Designing a minibinder against an HPt domain

How can a small protein grip a surface where oily and water-loving groups lie side by side? The site on this target, an HPt domain-containing protein from the Terrabacteria group, consists of helices and loops that mix hydrocarbon side chains with polar and charged ones. A binder has to fit their shape and repay the cost of displacing water.

The target sequence is: MGKYFDYKVAMSYLGGLDSLFRKVAGSFLEEYTDFDLKVKKALVEEEASAKDYMNSKLYALLHTLKGITLNLGFKQLYDELLPILASLKSGNYEKEKIASVLNTFDASFKELKEFIF

The starting design, a 94-residue minibinder, is: GNDEYVATLKKNKKLVKKGLKINKKSAAKAKKEKKPLHKVIKMVGEGALEAIDKLIDLIQNGNPGDPKVQALIDKKFPNITGKVQHFMDMVADN

Predicted structure:
Amino acid sequence: MGKYFDYKVAMSYLGGLDSLFRKVAGSFLEEYTDFDLKVKKALVEEEASAKDYMNSKLYALLHTLKGITLNLGFKQLYDELLPILASLKSGNYEKEKIASVLNTFDASFKELKEFIF
Amino acid sequence: GNDEYVATLKKNKKLVKKGLKINKKSAAKAKKEKKPLHKVIKMVGEGALEAIDKLIDLIQNGNPGDPKVQALIDKKFPNITGKVQHFMDMVADN
Repeated sequence: MGKYFDYKVAMSYLGGLDSLFRKVAGSFLEEYTDFDLKVKKALVEEEASAKDYMNSKLYALLHTLKGITLNLGFKQLYDELLPILASLKSGNYEKEKIASVLNTFDASFKELKEFIF
Repeated sequence: GNDEYVATLKKNKKLVKKGLKINKKSAAKAKKEKKPLHKVIKMVGEGALEAIDKLIDLIQNGNPGDPKVQALIDKKFPNITGKVQHFMDMVADN
């Protein structure tokens, strides 16, 4: 039981189905290997043109991640994403908080990978 | 009772099937960055269908007169109902 991944939280959203959890986790671990790079690129691109934040690539990446987090028991990552997404709607790029989210993401990804493997 | 559970589970099965069709259409229109979420929504919906089918089978073909089996049925029903609601919320939000 790690700090960033909580199996009980994941089971509460997935109805206690370990096989479903493992399918979701496997898909996530495969899809999100380069997430840090994608966020960093999107941050540079979106800071330069800040007109439609809710349709931005950065917003889409972070909002998509938030939508997955609780299914995988990433409660701290979920909690950190909420204020960032709210600030992005107002055109506010909180770089320190985004860096913290990326650190929390990396820790969550590592703990999930260790649980699966 | 168990007859009420089965009626609700069958209704929920129809709702989940409808939600899977909606999610498929949304996924086709979605930005590249949003497609992983639609994949997870599909997995959750398919898992809900399987869980519904298994619980209906337990009620109809298991030994529900056994208190341990009935306790399991009573525990699983709200868990599955909550999973269906979680799935439908994900579809509605995305």

All structures here, and all verdicts on binding, come from computation rather than measurement. Each candidate makes one change to the binder and is compared with the template, the best design up to that point.

What happens with Val40→Leu, in the binder's second helix, where valine rests against the target's Val24 and Ile68?

Prediction: The change is tolerated. Leucine keeps those contacts and reaches target Asn71, while binder Pro36 and Leu37 lose some of theirs and polar links shift nearby. Gains and losses may cancel, and the template keeps valine.

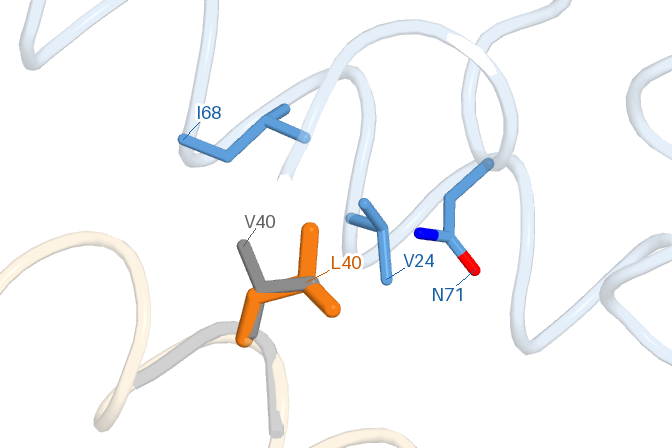
Val40→Leu beside target Val24, Ile68 and Asn71, with the old side chain gray, the new one orange and target residues blue. These views use one predicted model apiece and draw its polar contacts as dashes; the text goes by what most predictions agree on, which may be fewer bonds.

What about Val44→Ala, one turn along, where valine only grazes the target's Leu14, Leu20 and Asn71?

Prediction: Binding is expected to diminish sharply, and the model finds no reliable placement for the binder. Such light contacts hardly explain this, though valine may fill space that supports the binder's fold or its fit to the target. Valine stays.

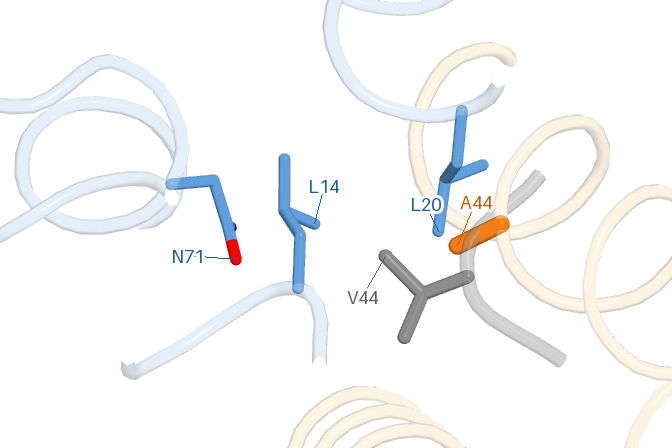
Val44→Ala with target Leu14, Leu20 and Asn71.

How does Asn79→Pro fare in the third helix, where asparagine brushes Gly15 in a target loop?

Prediction: The calculation favors it, and Pro79 enters the template. Proline settles against Gly15. Glycine has no side chain, so closer contact with its exposed backbone may be what helps.

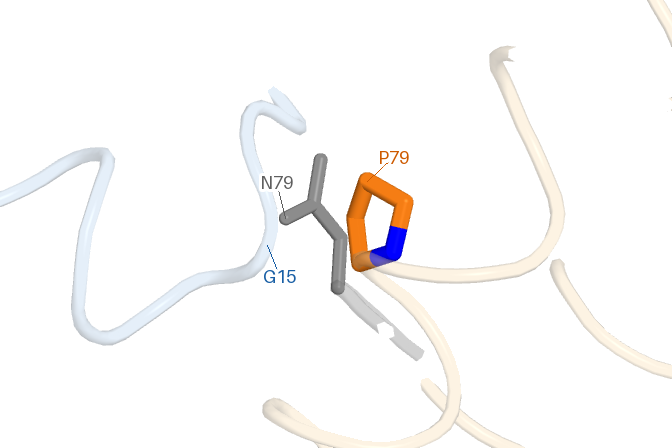
Asn79→Pro with target Gly15.

Does Lys39→Arg matter, at a second-helix position in marginal contact with the target's Ser27 and Glu31?

Prediction: Affinity is expected to stay about level. Arginine forms a salt bridge with Glu31, but an ion pair near water may earn little more than it costs to desolvate. Lysine is retained.

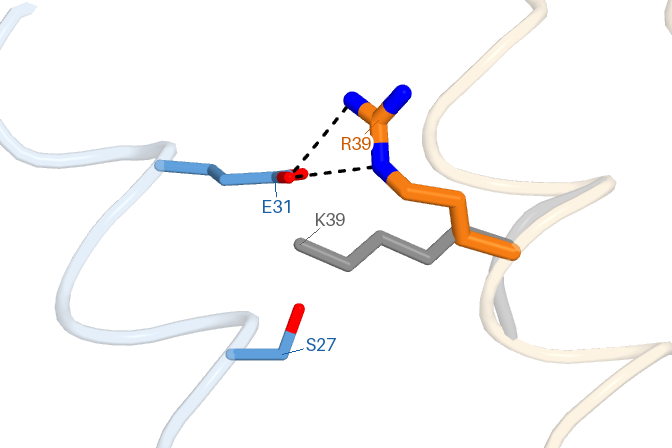
Lys39→Arg with target Ser27 and Glu31.

Binder Glu33, in the second helix, lies against the target's Lys57, Ala60 and Leu61 and has a backbone hydrogen bond to Thr64. What does Glu33→Tyr do?

Prediction: This candidate is modelled to bind more weakly and is set aside. Tyrosine adds a hydrogen bond to Lys57 and keeps Leu61 and Thr64, but loses Ala60. Elsewhere, binder Lys39 pairs with target Glu31, and binder Lys31 lets go of target Asn55. The rigid ring may fit this surface poorly.

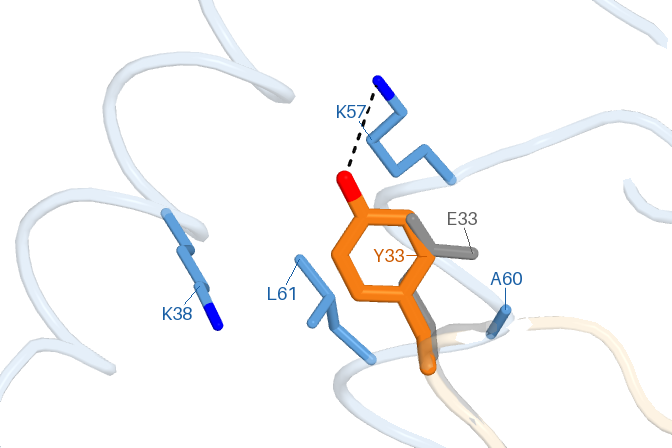
Glu33→Tyr with target Lys38, Lys57, Ala60 and Leu61.

And Glu33→Asp, which puts the same charge on a shorter side chain at that spot?

Prediction: The change is damaging in the model, so glutamate remains. Aspartate preserves the other contacts but, like tyrosine, misses target Ala60. This suggests that glutamate's hydrocarbon stretch matters, and that charge alone is not enough.

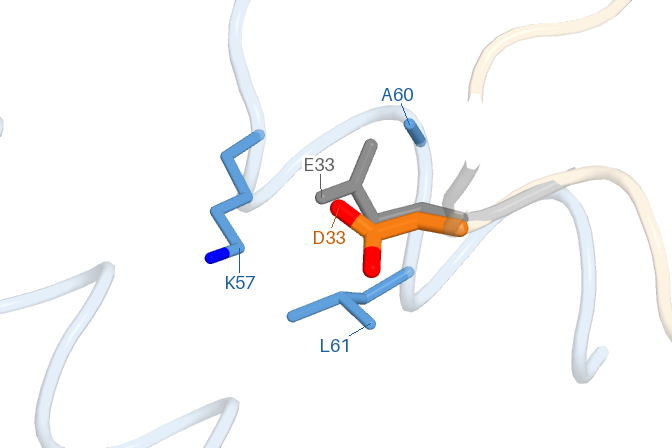
Glu33→Asp with target Lys57, Ala60 and Leu61.

What follows from Met43→Asp, where the second helix lays methionine across the target's Lys23, Val24 and Ser27?

Prediction: It is strongly disfavored, with no dependable arrangement of the complex, and methionine is kept. Aspartate might seem a partner for Lys23, but it probably removes a flexible nonpolar cover and forces a charge against Val24.

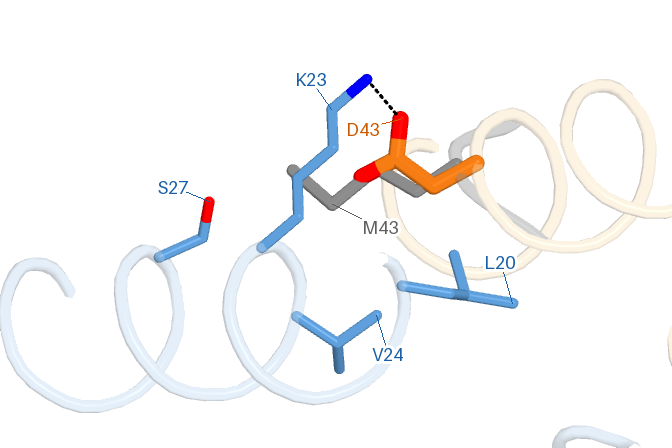
Met43→Asp with target Leu20, Lys23, Val24 and Ser27.

Lys34, in the binder's second helix, hydrogen-bonds to the target's His63. What is the effect of reversing its charge with Lys34→Glu?

Prediction: The reversal is expected to enhance affinity, and Glu34 is carried forward. The hydrogen bond disappears and glutamate leans on target Ala60. A negative charge may suit the neighborhood of target Lys57, although this residue shows no salt bridge to confirm that.

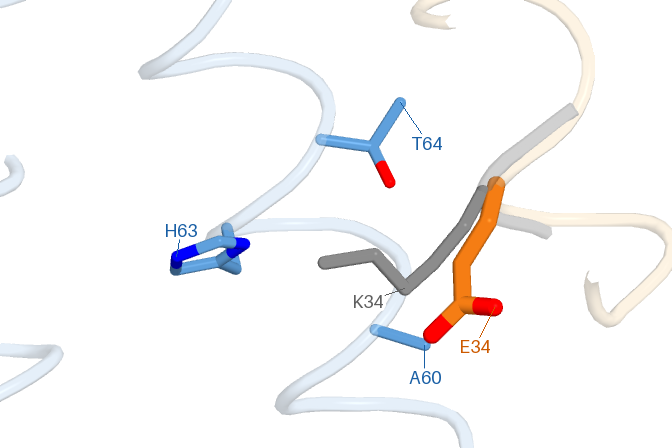
Lys34→Glu with target Ala60, His63 and Thr64.

How does Leu37→Phe compare, where leucine in the second helix now meets the target's Thr64, Gly67 and Ile68?

Prediction: The calculation is essentially neutral, and leucine stays. The ring keeps Thr64 and Gly67 but loses Ile68. Salt bridges appear from binder Glu33 to target Lys57 and from binder Asp93 to target Lys66. There seems to be room for a ring, but no reward.

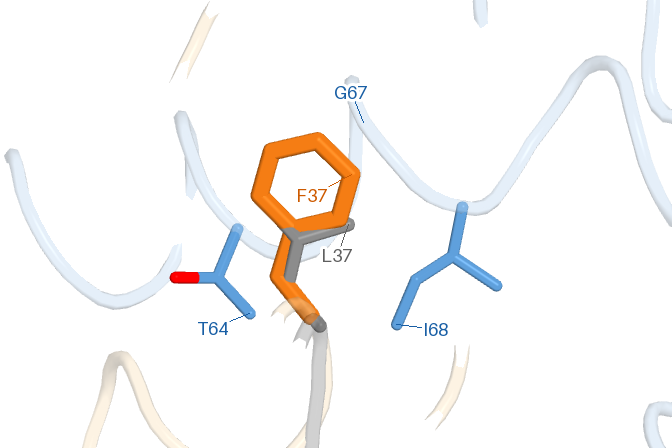
Leu37→Phe with target Thr64, Gly67 and Ile68.

Lys31, in a binder loop, donates a hydrogen bond to the backbone of target Asn55. What comes of Lys31→Gln?

Prediction: Binding is predicted to hold steady. Glutamine gives up the bond and only skims target Asn55, Ser56 and Ala60, so this peripheral link probably contributes little. The template is unchanged.

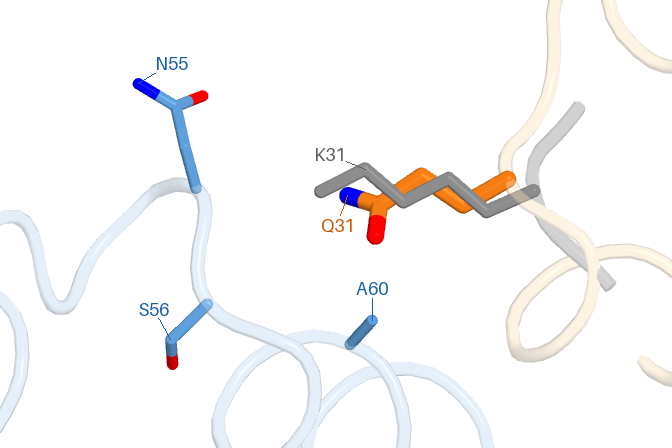
Lys31→Gln with target Asn55, Ser56 and Ala60.

What if Leu37→His replaces the leucine lying over the target's Thr64, Gly67 and Ile68?

Prediction: Histidine is expected to reduce affinity and is not adopted. It shows the same contacts and distant salt bridges as phenylalanine, plus a hydrogen bond to the Gly67 backbone. The contacts therefore do not explain the difference; perhaps a rigid polar ring is awkward to bury here.

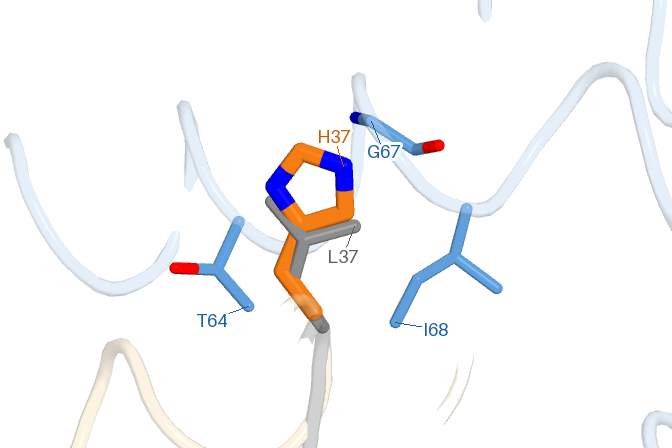
Leu37→His with target Thr64, Gly67 and Ile68.

In the third helix, binder Lys83 lies along the target's Gly15 and Leu17. What does Lys83→Leu bring?

Prediction: It is predicted to boost binding greatly, and Leu83 joins the template. Leucine contacts target Leu14 and Leu20 instead. The likely reason is that a hydrocarbon side chain can nestle among these leucines without dragging a charge out of water.

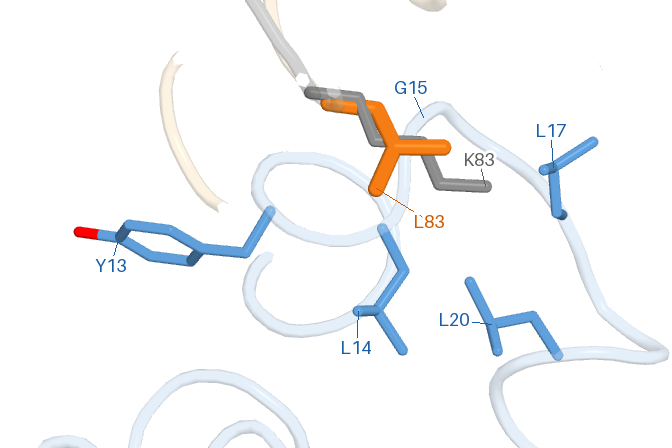
Lys83→Leu with target Tyr13, Leu14, Gly15, Leu17 and Leu20.

What about Glu46→Pro, at a second-helix position with no lasting target contact?

Prediction: The model tolerates it, though glutamate is kept. Proline makes no steady contact either. Binder Val44 gains target Leu14, binder Asp93 pairs with target Lys66, and binder Leu37 loses target Thr64. Proline often disrupts helices, but this one appears to accommodate it.

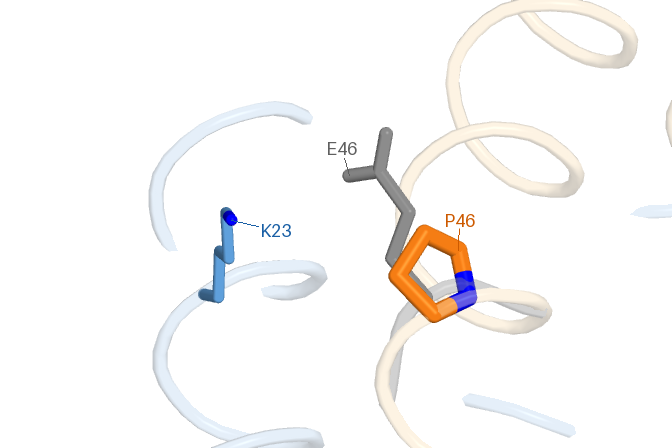
Glu46→Pro with target Lys23.

How does Leu83→Val, a smaller side chain against the target's Leu14 and Leu20, turn out?

Prediction: Computed binding is about the same, and leucine remains. Valine holds Leu14 but loses Leu20. Binder Val44 and Ala51 pick up target Leu14 and Leu17 respectively, while binder Leu37 loses target Thr64. Nonpolar character seems to count for more at position 83 than exact size.

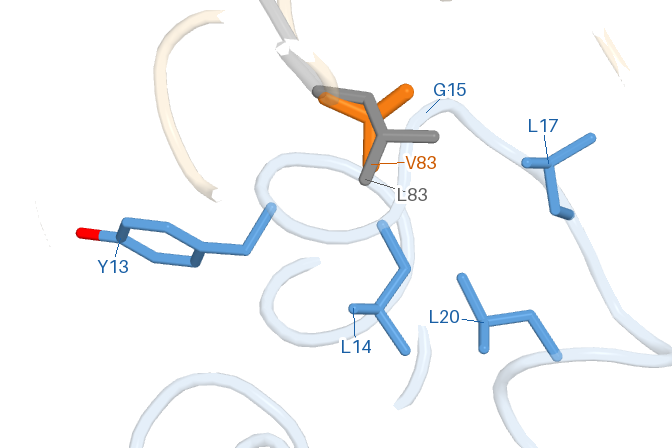
Leu83→Val with target Tyr13, Leu14, Gly15, Leu17 and Leu20.

In the current template, binder Leu37 touches the target's Thr64 and Gly67. What happens with Leu37→Gln?

Prediction: The change is tolerated without displacing leucine. Glutamine makes the same contacts, so polarity alone is unlikely to explain the histidine result. A flexible chain may adapt where a polar ring cannot, though the templates also differ.

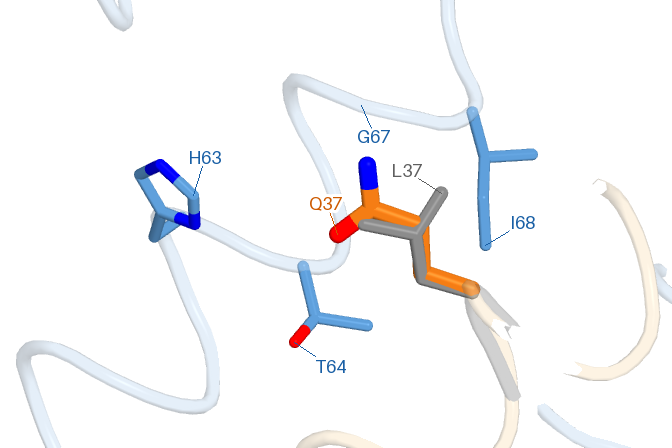
Leu37→Gln with target His63, Thr64, Gly67 and Ile68.

What does Glu33→Leu do, removing the charge that lies beside the target's Lys57, Ala60 and Leu61?

Prediction: Little difference in affinity is expected, and glutamate stays. Leucine keeps all those contacts and the backbone bond to Thr64, while binder Lys31 gains a hydrogen bond to the backbone of target Met54. Unlike tyrosine and aspartate, leucine still reaches Ala60, which suggests that fit matters more than charge.

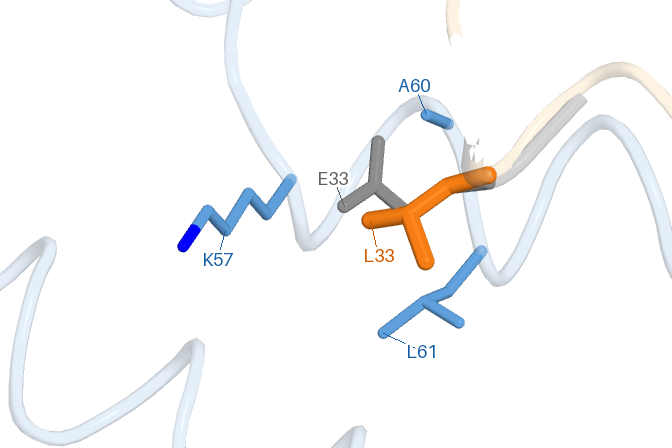
Glu33→Leu with target Lys57, Ala60 and Leu61.

And Pro79→Gln, where the binder's proline sits against target Gly15?

Prediction: The calculation has no clear preference, so proline is retained. Glutamine also rests on Gly15. The earlier gain over asparagine therefore probably reflects that contact more than proline's rigidity.

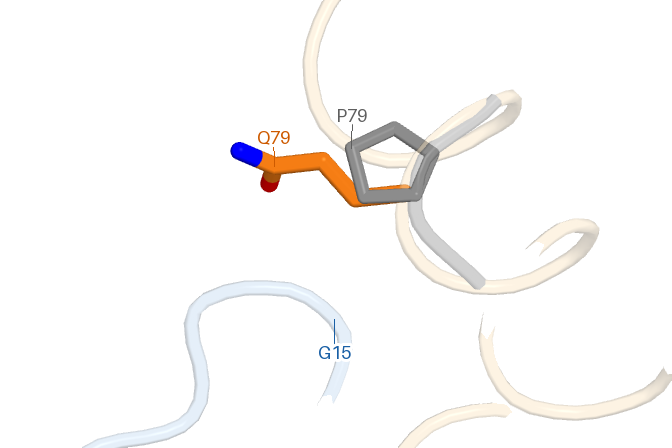
Pro79→Gln with target Gly15.

The best design overall combines Asn79→Pro, Lys34→Glu and Lys83→Leu. It is predicted to bind far more tightly than the starting design, with a confidently modelled interface.

Its sequence is: GNDEYVATLKKNKKLVKKGLKINKKSAAKAKKEEKPLHKVIKMVGEGALEAIDKLIDLIQNGNPGDPKVQALIDKKFPPITGLVQHFMDMVADN

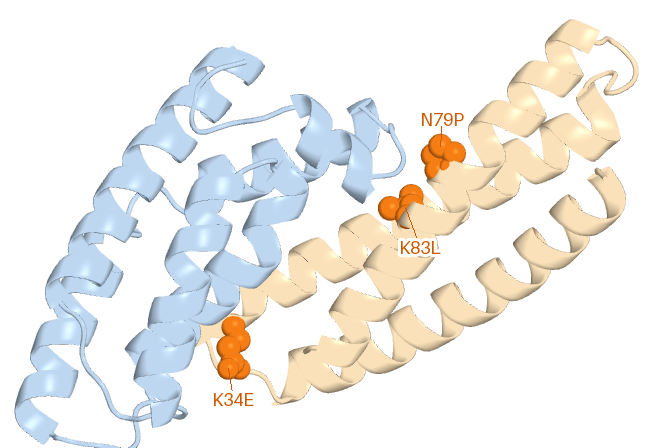
The final complex, with the target pale blue, the binder pale orange and the side chains that differ from the start as orange spheres.

What, then, does this target want? The predictions favor a largely nonpolar core: leucine or valine at binder position 83 against target Leu14, methionine at 43 across target Val24, valine or leucine at 40 by target Ile68, and valine at 44. Binder Pro36 and His86 also sit in the interface, the latter hydrogen-bonding to target Asn71, but neither is varied here.

Around that core, the calculations favor glutamate or leucine at 33 to reach target Ala60, glutamate over lysine at 34, and proline or glutamine at 79 against target Gly15. Position 37 accepts leucine, phenylalanine or glutamine. They argue against lysine at 83, aspartate at 43, alanine at 44, tyrosine or aspartate at 33 and histidine at 37. An added hydrogen bond or salt bridge is by itself no sign of better predicted binding, and the largest single gain comes from replacing a charge with hydrocarbon beside the target's leucines.